# Interface mutations in a minibinder against an ArsR family regulator

The target was an ArsR family transcriptional regulator from the TACK group.

Target sequence: MNEEILTNISVIFNALGNPTRLKILKIVSESSRPLHIKAISRMLKMRYTAVYRHVSILKNAGLVTIYEVGRSRVVSIAKPELINELLNFATKLT

Starting binder sequence: HNNYSEDMSPELLAETLRYMIEDLAERVRQGLASEEDLEDLIELRRMYREQGEPYDEFDRRVEEII

Folding the sequences together gives this model.
Amino acid sequence: MNEEILTNISVIFNALGNPTRLKILKIVSESSRPLHIKAISRMLKMRYTAVYRHVSILKNAGLVTIYEVGRSRVVSIAKPELINELLNFATKLT
Amino acid sequence: HNNYSEDMSPELLAETLRYMIEDLAERVRQGLASEEDLEDLIELRRMYREQGEPYDEFDRRVEEII
């Protein structure tokens, strides 16, 4: 495993290493459609800017996609089968 | 590549727009909508109409709010 792959894996686990980001990822993964960030903000009782920052970290790790719809931003899970498997395995470690 | 410019399918876009409009419309009905929410509602409704979806009761209810 080369150094570049280790760096990429590190970015993924860093993105997952936060309870809020795991909650966002779970909410998005359970939705049948892209969710607007304002809805996530209301669900978590967090400010828009804080949610957007967390979503950006997830996006940079390749875990979610952000779409722009007018002035709104909506979020969908990038690789639903793989990410759900990863979360399921992590849950079994608890 | 530019992840912010990725396109939804027309069907997913229309569904997403309808959901967002319904959410904002409910906030308006409850008196919880900000000025920004109203601006977003107007913009999203225009985008939804541009998708070519049939004009129906959903559209009439939204127009009563705007």

None of these binders was made or assayed; all structures and binding effects are computed predictions.

## Contacts with the target's strands and R42

In trial 1, M8I lowered predicted binding relative to the starting design. M8, in the binder's N-terminal loop, had rested against target P34 and Y67, and the variant could not be placed reliably. A flexible methionine may fit there better than a β-branched isoleucine. The starting design remained the current lead.

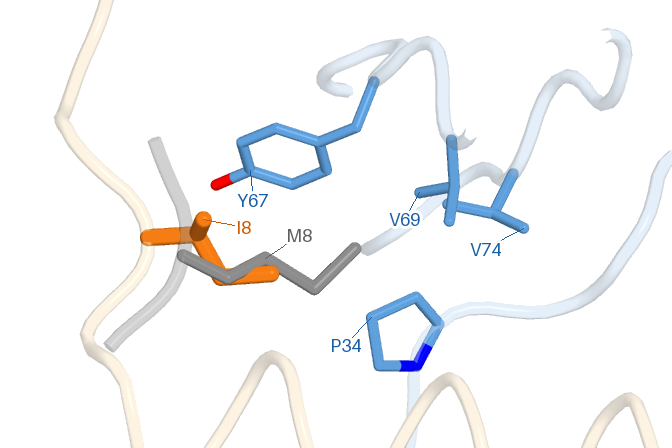
M8I beside target P34, Y67, V69 and V74, with the old side chain in gray, the new one in orange and target residues in blue. The close-ups each come from a single predicted structure, whose polar contacts are dashed; only those that persist from model to model count as bonds in the text.

All told, the L13Y/R27F variant of trial 2 was predicted to bind more weakly and was dropped. In binder helix 1, L13 had touched target V69, while R27 had lain against target R42 despite their shared positive charge. No dependable binding mode emerged with the aromatic replacements, and their effects could not be separated.

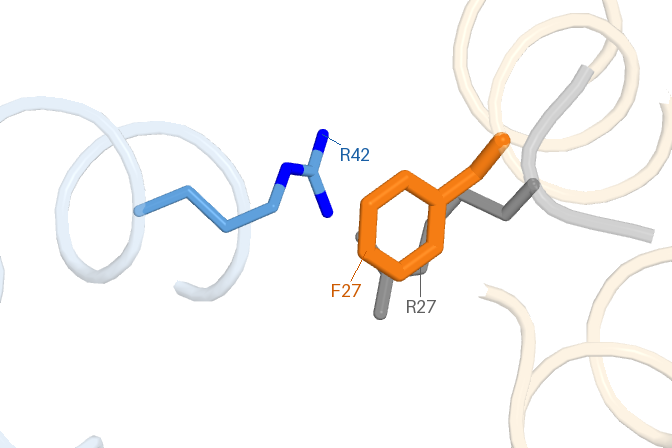
R27F beside target R42.

With M20L in place in trial 3, the binder was expected to bind better. In helix 1, leucine kept methionine's contacts with target H36, V69 and V74 and also reached target S72. Binder N3 and S5 gained backbone hydrogen bonds to target G70 and E68, respectively, and binder D7 met target Y67, although helix 2 lost some contacts with target G70 and R71. The more compact leucine may have let the binder's loop settle along the target strand. This variant became the current lead.

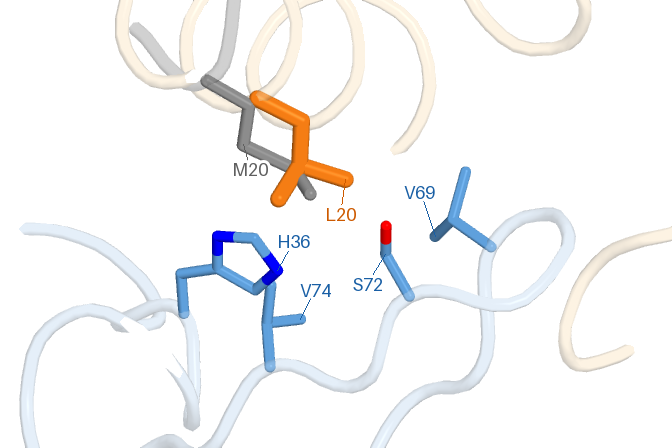
M20L among target H36, V69, S72 and V74.

## The target's R33–H36 loop and flanking sites

In the presence of E15L/Y19S, in trial 4, modelled binding appeared greatly diminished. In binder helix 1, Y19 had covered target R33, L35 and H36 and hydrogen-bonded to the backbone of the last; serine retained only target R33. Binder E15 had grazed that arginine, and leucine made no lasting contact. The pair was not kept.

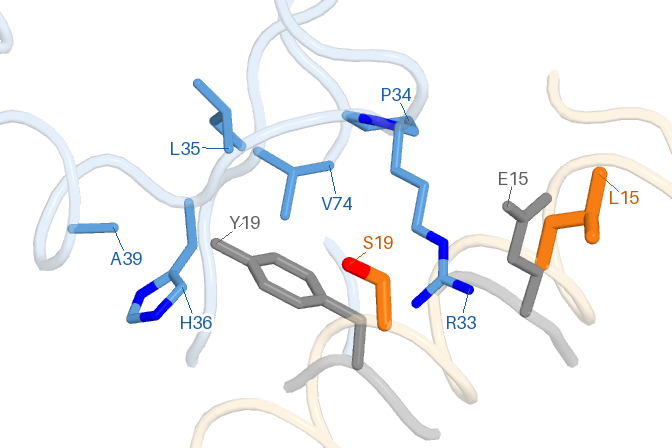
Y19S and E15L near target R33, P34, L35 and H36.

The predicted outcome of R27K/D37L, in trial 5, was a strongly destabilized complex, and the variant was discarded. Binder D37, in helix 2, had formed a salt bridge with target K38, which leucine cannot do, while lysine preserved the positive charge that had lain near target R42. The pose became uncertain, and neither mutation could be blamed individually.

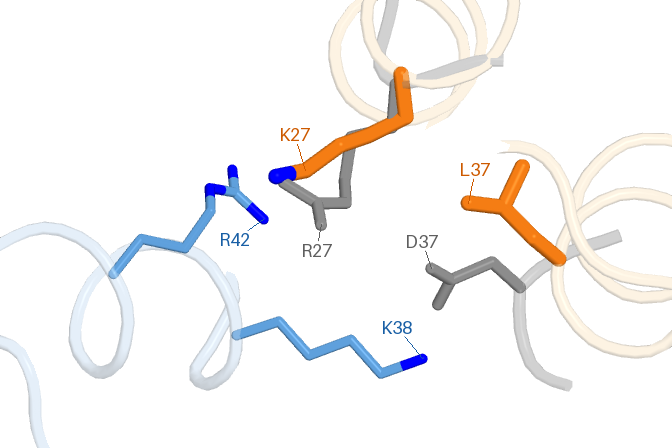
R27K and D37L with target K38 and R42.

In trial 6, Y19S alone sharply lowered predicted binding, leaving the current lead unchanged. Serine again touched only target R33, giving up tyrosine's other packing and its hydrogen bond. Binder D7 also parted from target Y67, and binder L20 from target S72. In this background, the small side chain apparently could not reach the rest of the target loop.

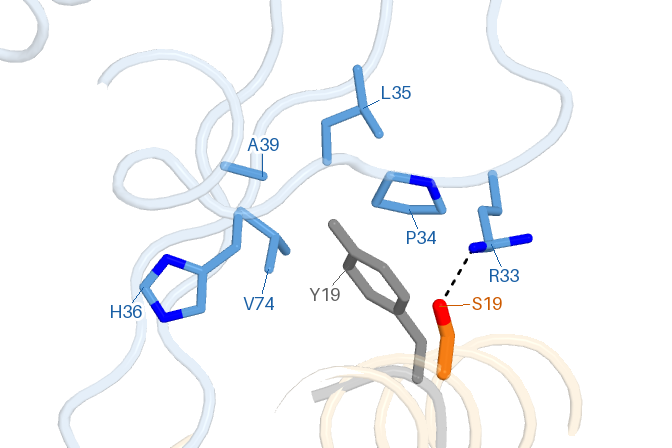
Y19S facing target R33, P34, L35 and H36.

Overall, the Y4I/D37Q variant of trial 7 was predicted to bind far more weakly and was set aside. Y4, in the binder's loop, had leaned on target V69, and neutral glutamine could not reproduce the salt bridge from binder D37 to target K38. Either change might have mattered, but the modelled complex was too uncertain to show new contacts.

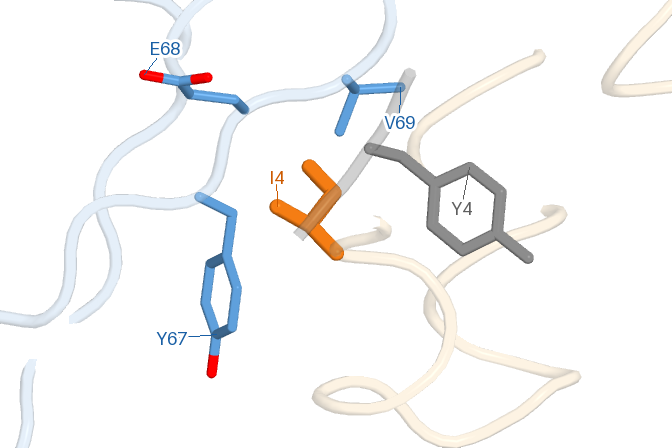
Y4I alongside target Y67, E68 and V69.

With T16A in place in trial 8, the binder was expected to bind much worse. In helix 1, threonine had sat against target V74, whereas alanine only brushed target V69. Binder Y19 also lost its hydrogen bond to the backbone of target H36, suggesting that the helix sat differently. The M20L design remained the current lead.

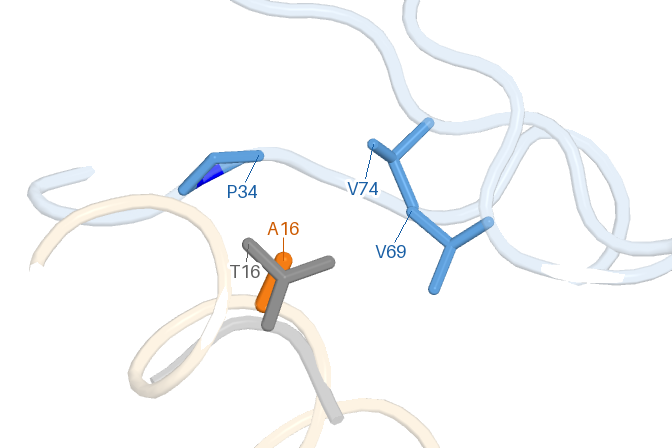
T16A near target P34, V69 and V74.

In the presence of T16A/Y19S, in trial 9, modelled binding appeared greatly enhanced, although each mutation alone had been very unfavorable. Binder A16 now lay against target P34, and binder S19 hydrogen-bonded to that proline's backbone while still touching target R33. Binder E22 gained a salt bridge to target R33 and binder L24 reached target H36, though binder R18 came close to the like charge of target R33.

Positions 16 and 19 lie about a helical turn apart. Shrinking both plausibly let helix 1 settle against the target loop, whereas shrinking only one sacrificed contacts without permitting the new fit. T16A/Y19S/M20L became the current lead.

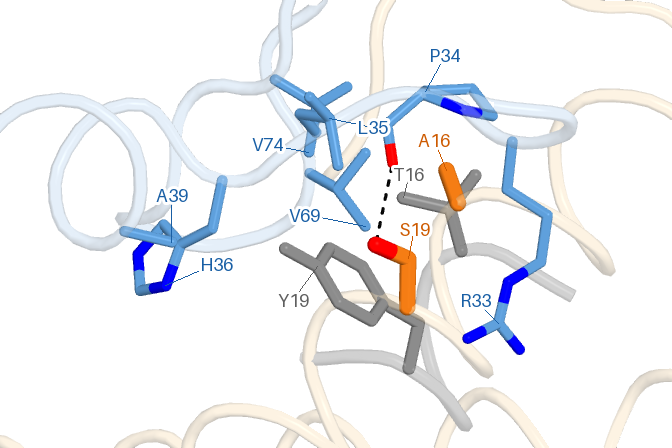
Y19S and T16A with target R33, P34, H36 and V74.

## Around target R33 and P34

The computed outcome of L12V/E15L, in trial 10, was a less stable complex, and the pair was not adopted. In binder helix 1, L12 had spanned target P34 and Y67, but the shorter valine reached only the tyrosine. Binder D7 lost its own contact with that ring, while position 15 still touched target R33.

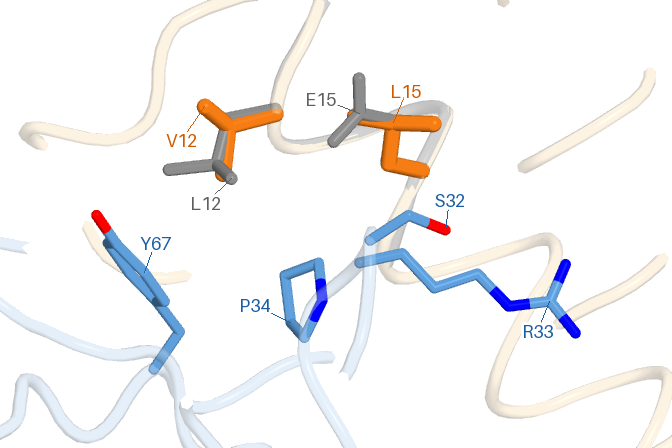
L12V and E15L near target S32, R33, P34 and Y67.

In trial 11, R18E/L32I lowered predicted binding severely and was rejected. Glutamate at binder position 18 replaced a like-charge approach to target R33 with a salt bridge, ordinarily a favorable exchange. Binder loop position 32 had no persistent target contact before or after. Binder R27 stopped packing against target R42, but the contacts did not explain so large a decline.

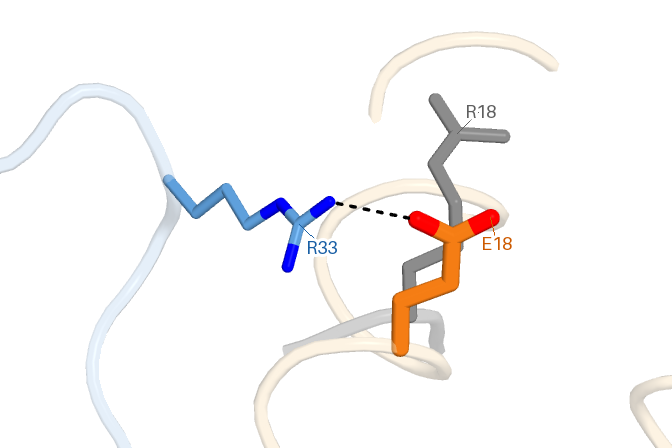
R18E beside target R33.

All told, the E15L/R18E variant of trial 12 was predicted to bind about as well as the current lead, which was retained. Binder L15 kept the contact with target R33, and binder E18 only skimmed it. Removing the like charge brought no evident benefit. The comparison cast suspicion on L32I in trial 11, although that mutation was not isolated.

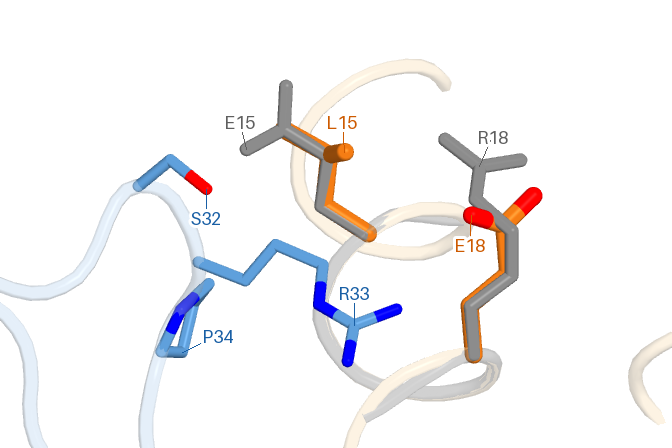
E15L and R18E by target S32, R33 and P34.

With E15L alone in trial 13, the binder was expected to bind much the same, and the mutation was not carried forward. Leucine and glutamate both lay against target R33, so the charge here seemed dispensable. By inference, L12V was the likelier cause of the decline in trial 10.

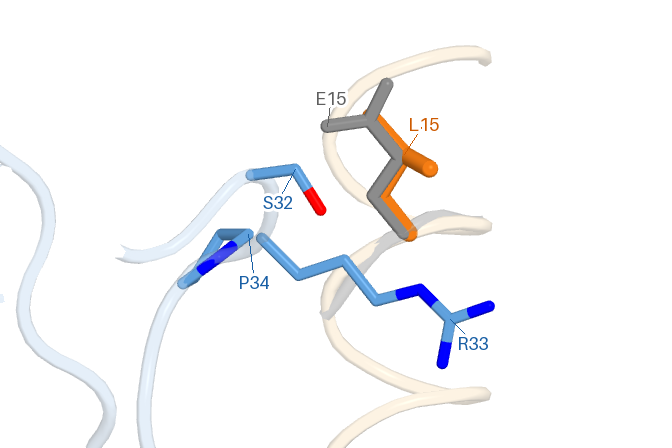
E15L by target S32, R33 and P34.

## The target surface from P34 and H36 to V69

In the presence of L17F, in trial 14, modelled binding appeared greatly diminished, and leucine was retained. Both side chains reached from binder helix 1 to target V69, and binder M47 even gained contact with target G70. The contacts left the loss unexplained; the aromatic ring may have been too bulky.

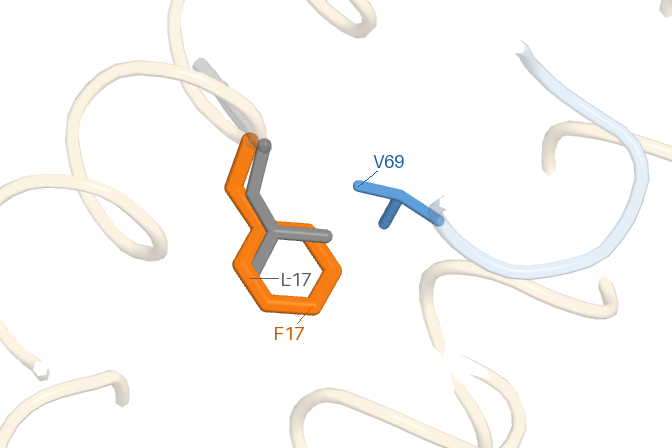
L17F against target V69.

The predicted outcome of S19D, in trial 15, was a much less stable complex with no well-defined arrangement, so serine stayed. Binder S19 had hydrogen-bonded to the backbone of target P34. Unlike serine or tyrosine, charged aspartate cannot donate a side-chain hydrogen bond to a carbonyl, which may have outweighed any attraction to target R33.

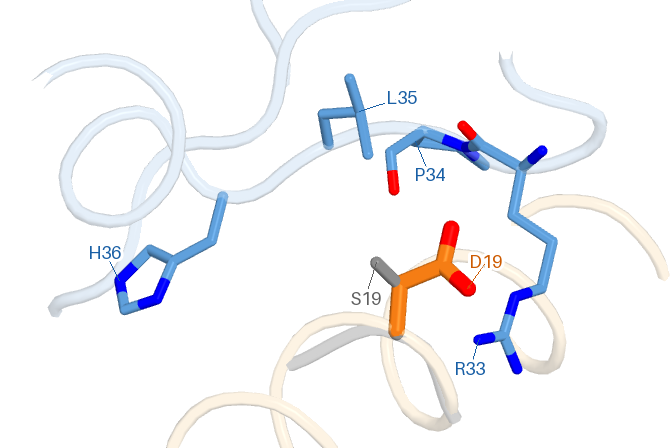
S19D laid onto the earlier design's pose, with target R33, P34, L35 and H36.

In trial 16, L24K lowered predicted binding and was not kept. In binder helix 1, leucine had rested on target H36, whereas lysine made only glancing contact with target H36 and S72. The salt bridges from binder E22 to target R33 and from binder D37 to target K38 disappeared, although binder E36 gained one with target R71. The site seemed to prefer a nonpolar side chain.

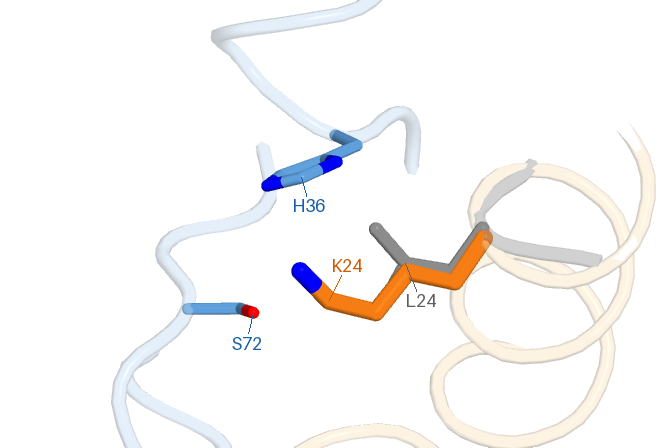
L24K near target H36 and S72.

On balance, the E15L/E43Q variant of trial 17 was predicted to bind about the same, and the current lead stood. Binder position 15 again touched target R33. In helix 2, E43 had lacked a stable target contact, and glutamine merely brushed target G70 and R71, consistent with a peripheral position.

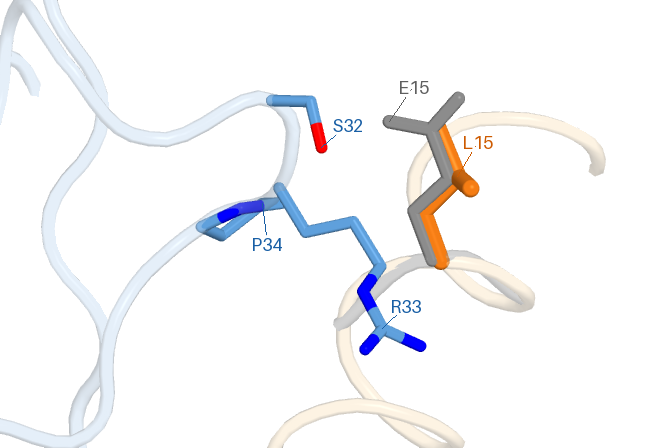
E15L next to target S32, R33 and P34.

With L13F in place in trial 18, the binder was expected to bind worse, and the mutation was dropped. Phenylalanine kept leucine's contact with target V69, but binder Y4 and M8 lost theirs, and binder S5 no longer rested on target Y67. The larger ring may have displaced the binder's N-terminal loop.

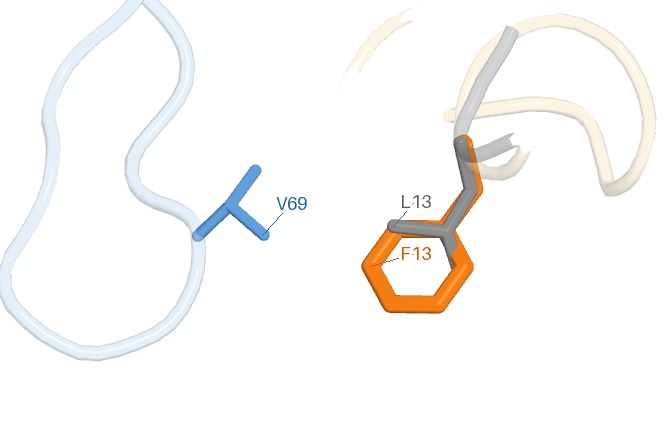
L13F against target V69.

## The interface as a whole

The best design was T16A/Y19S/M20L, from trial 9. It was predicted to bind far better than the starting design, with a confidently modelled interface.

Final binder sequence: HNNYSEDMSPELLAEALRSLIEDLAERVRQGLASEEDLEDLIELRRMYREQGEPYDEFDRRVEEII

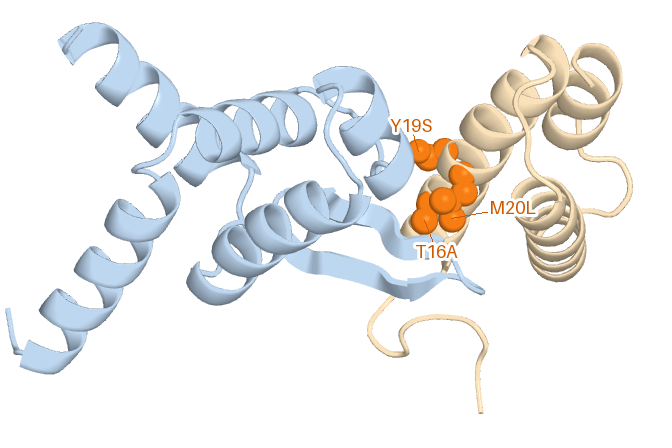
The final complex, with the target in pale blue, the binder in pale orange and side chains that differ from the start as orange spheres.

The predictions favored an aliphatic face on binder helix 1: L12 against target P34 and Y67, L13 and L17 against target V69, L20 among target H36, V69, S72 and V74, and L24 against target H36. Beside target P34, they favored a small alanine at binder position 16 and a hydrogen-bonding serine at 19, but only as a pair. The binder's N-terminal loop added packing from Y4 and M8, plus backbone hydrogen bonds to target E68 and G70.

Around this core, acidic binder residues met basic ones: E22 paired with target R33, D23 with target R42, D37 with target K38, and E39 and D40 with target R71. No trial isolated their individual value. Binder positions 15 and 43 tolerated the neutral replacements tried.

The predictions disfavored aromatic rings at binder positions 13 and 17, isoleucine at 8, aspartate at 19, lysine at 24 and, less certainly, a shorter side chain at 12 or loss of the acid at 37.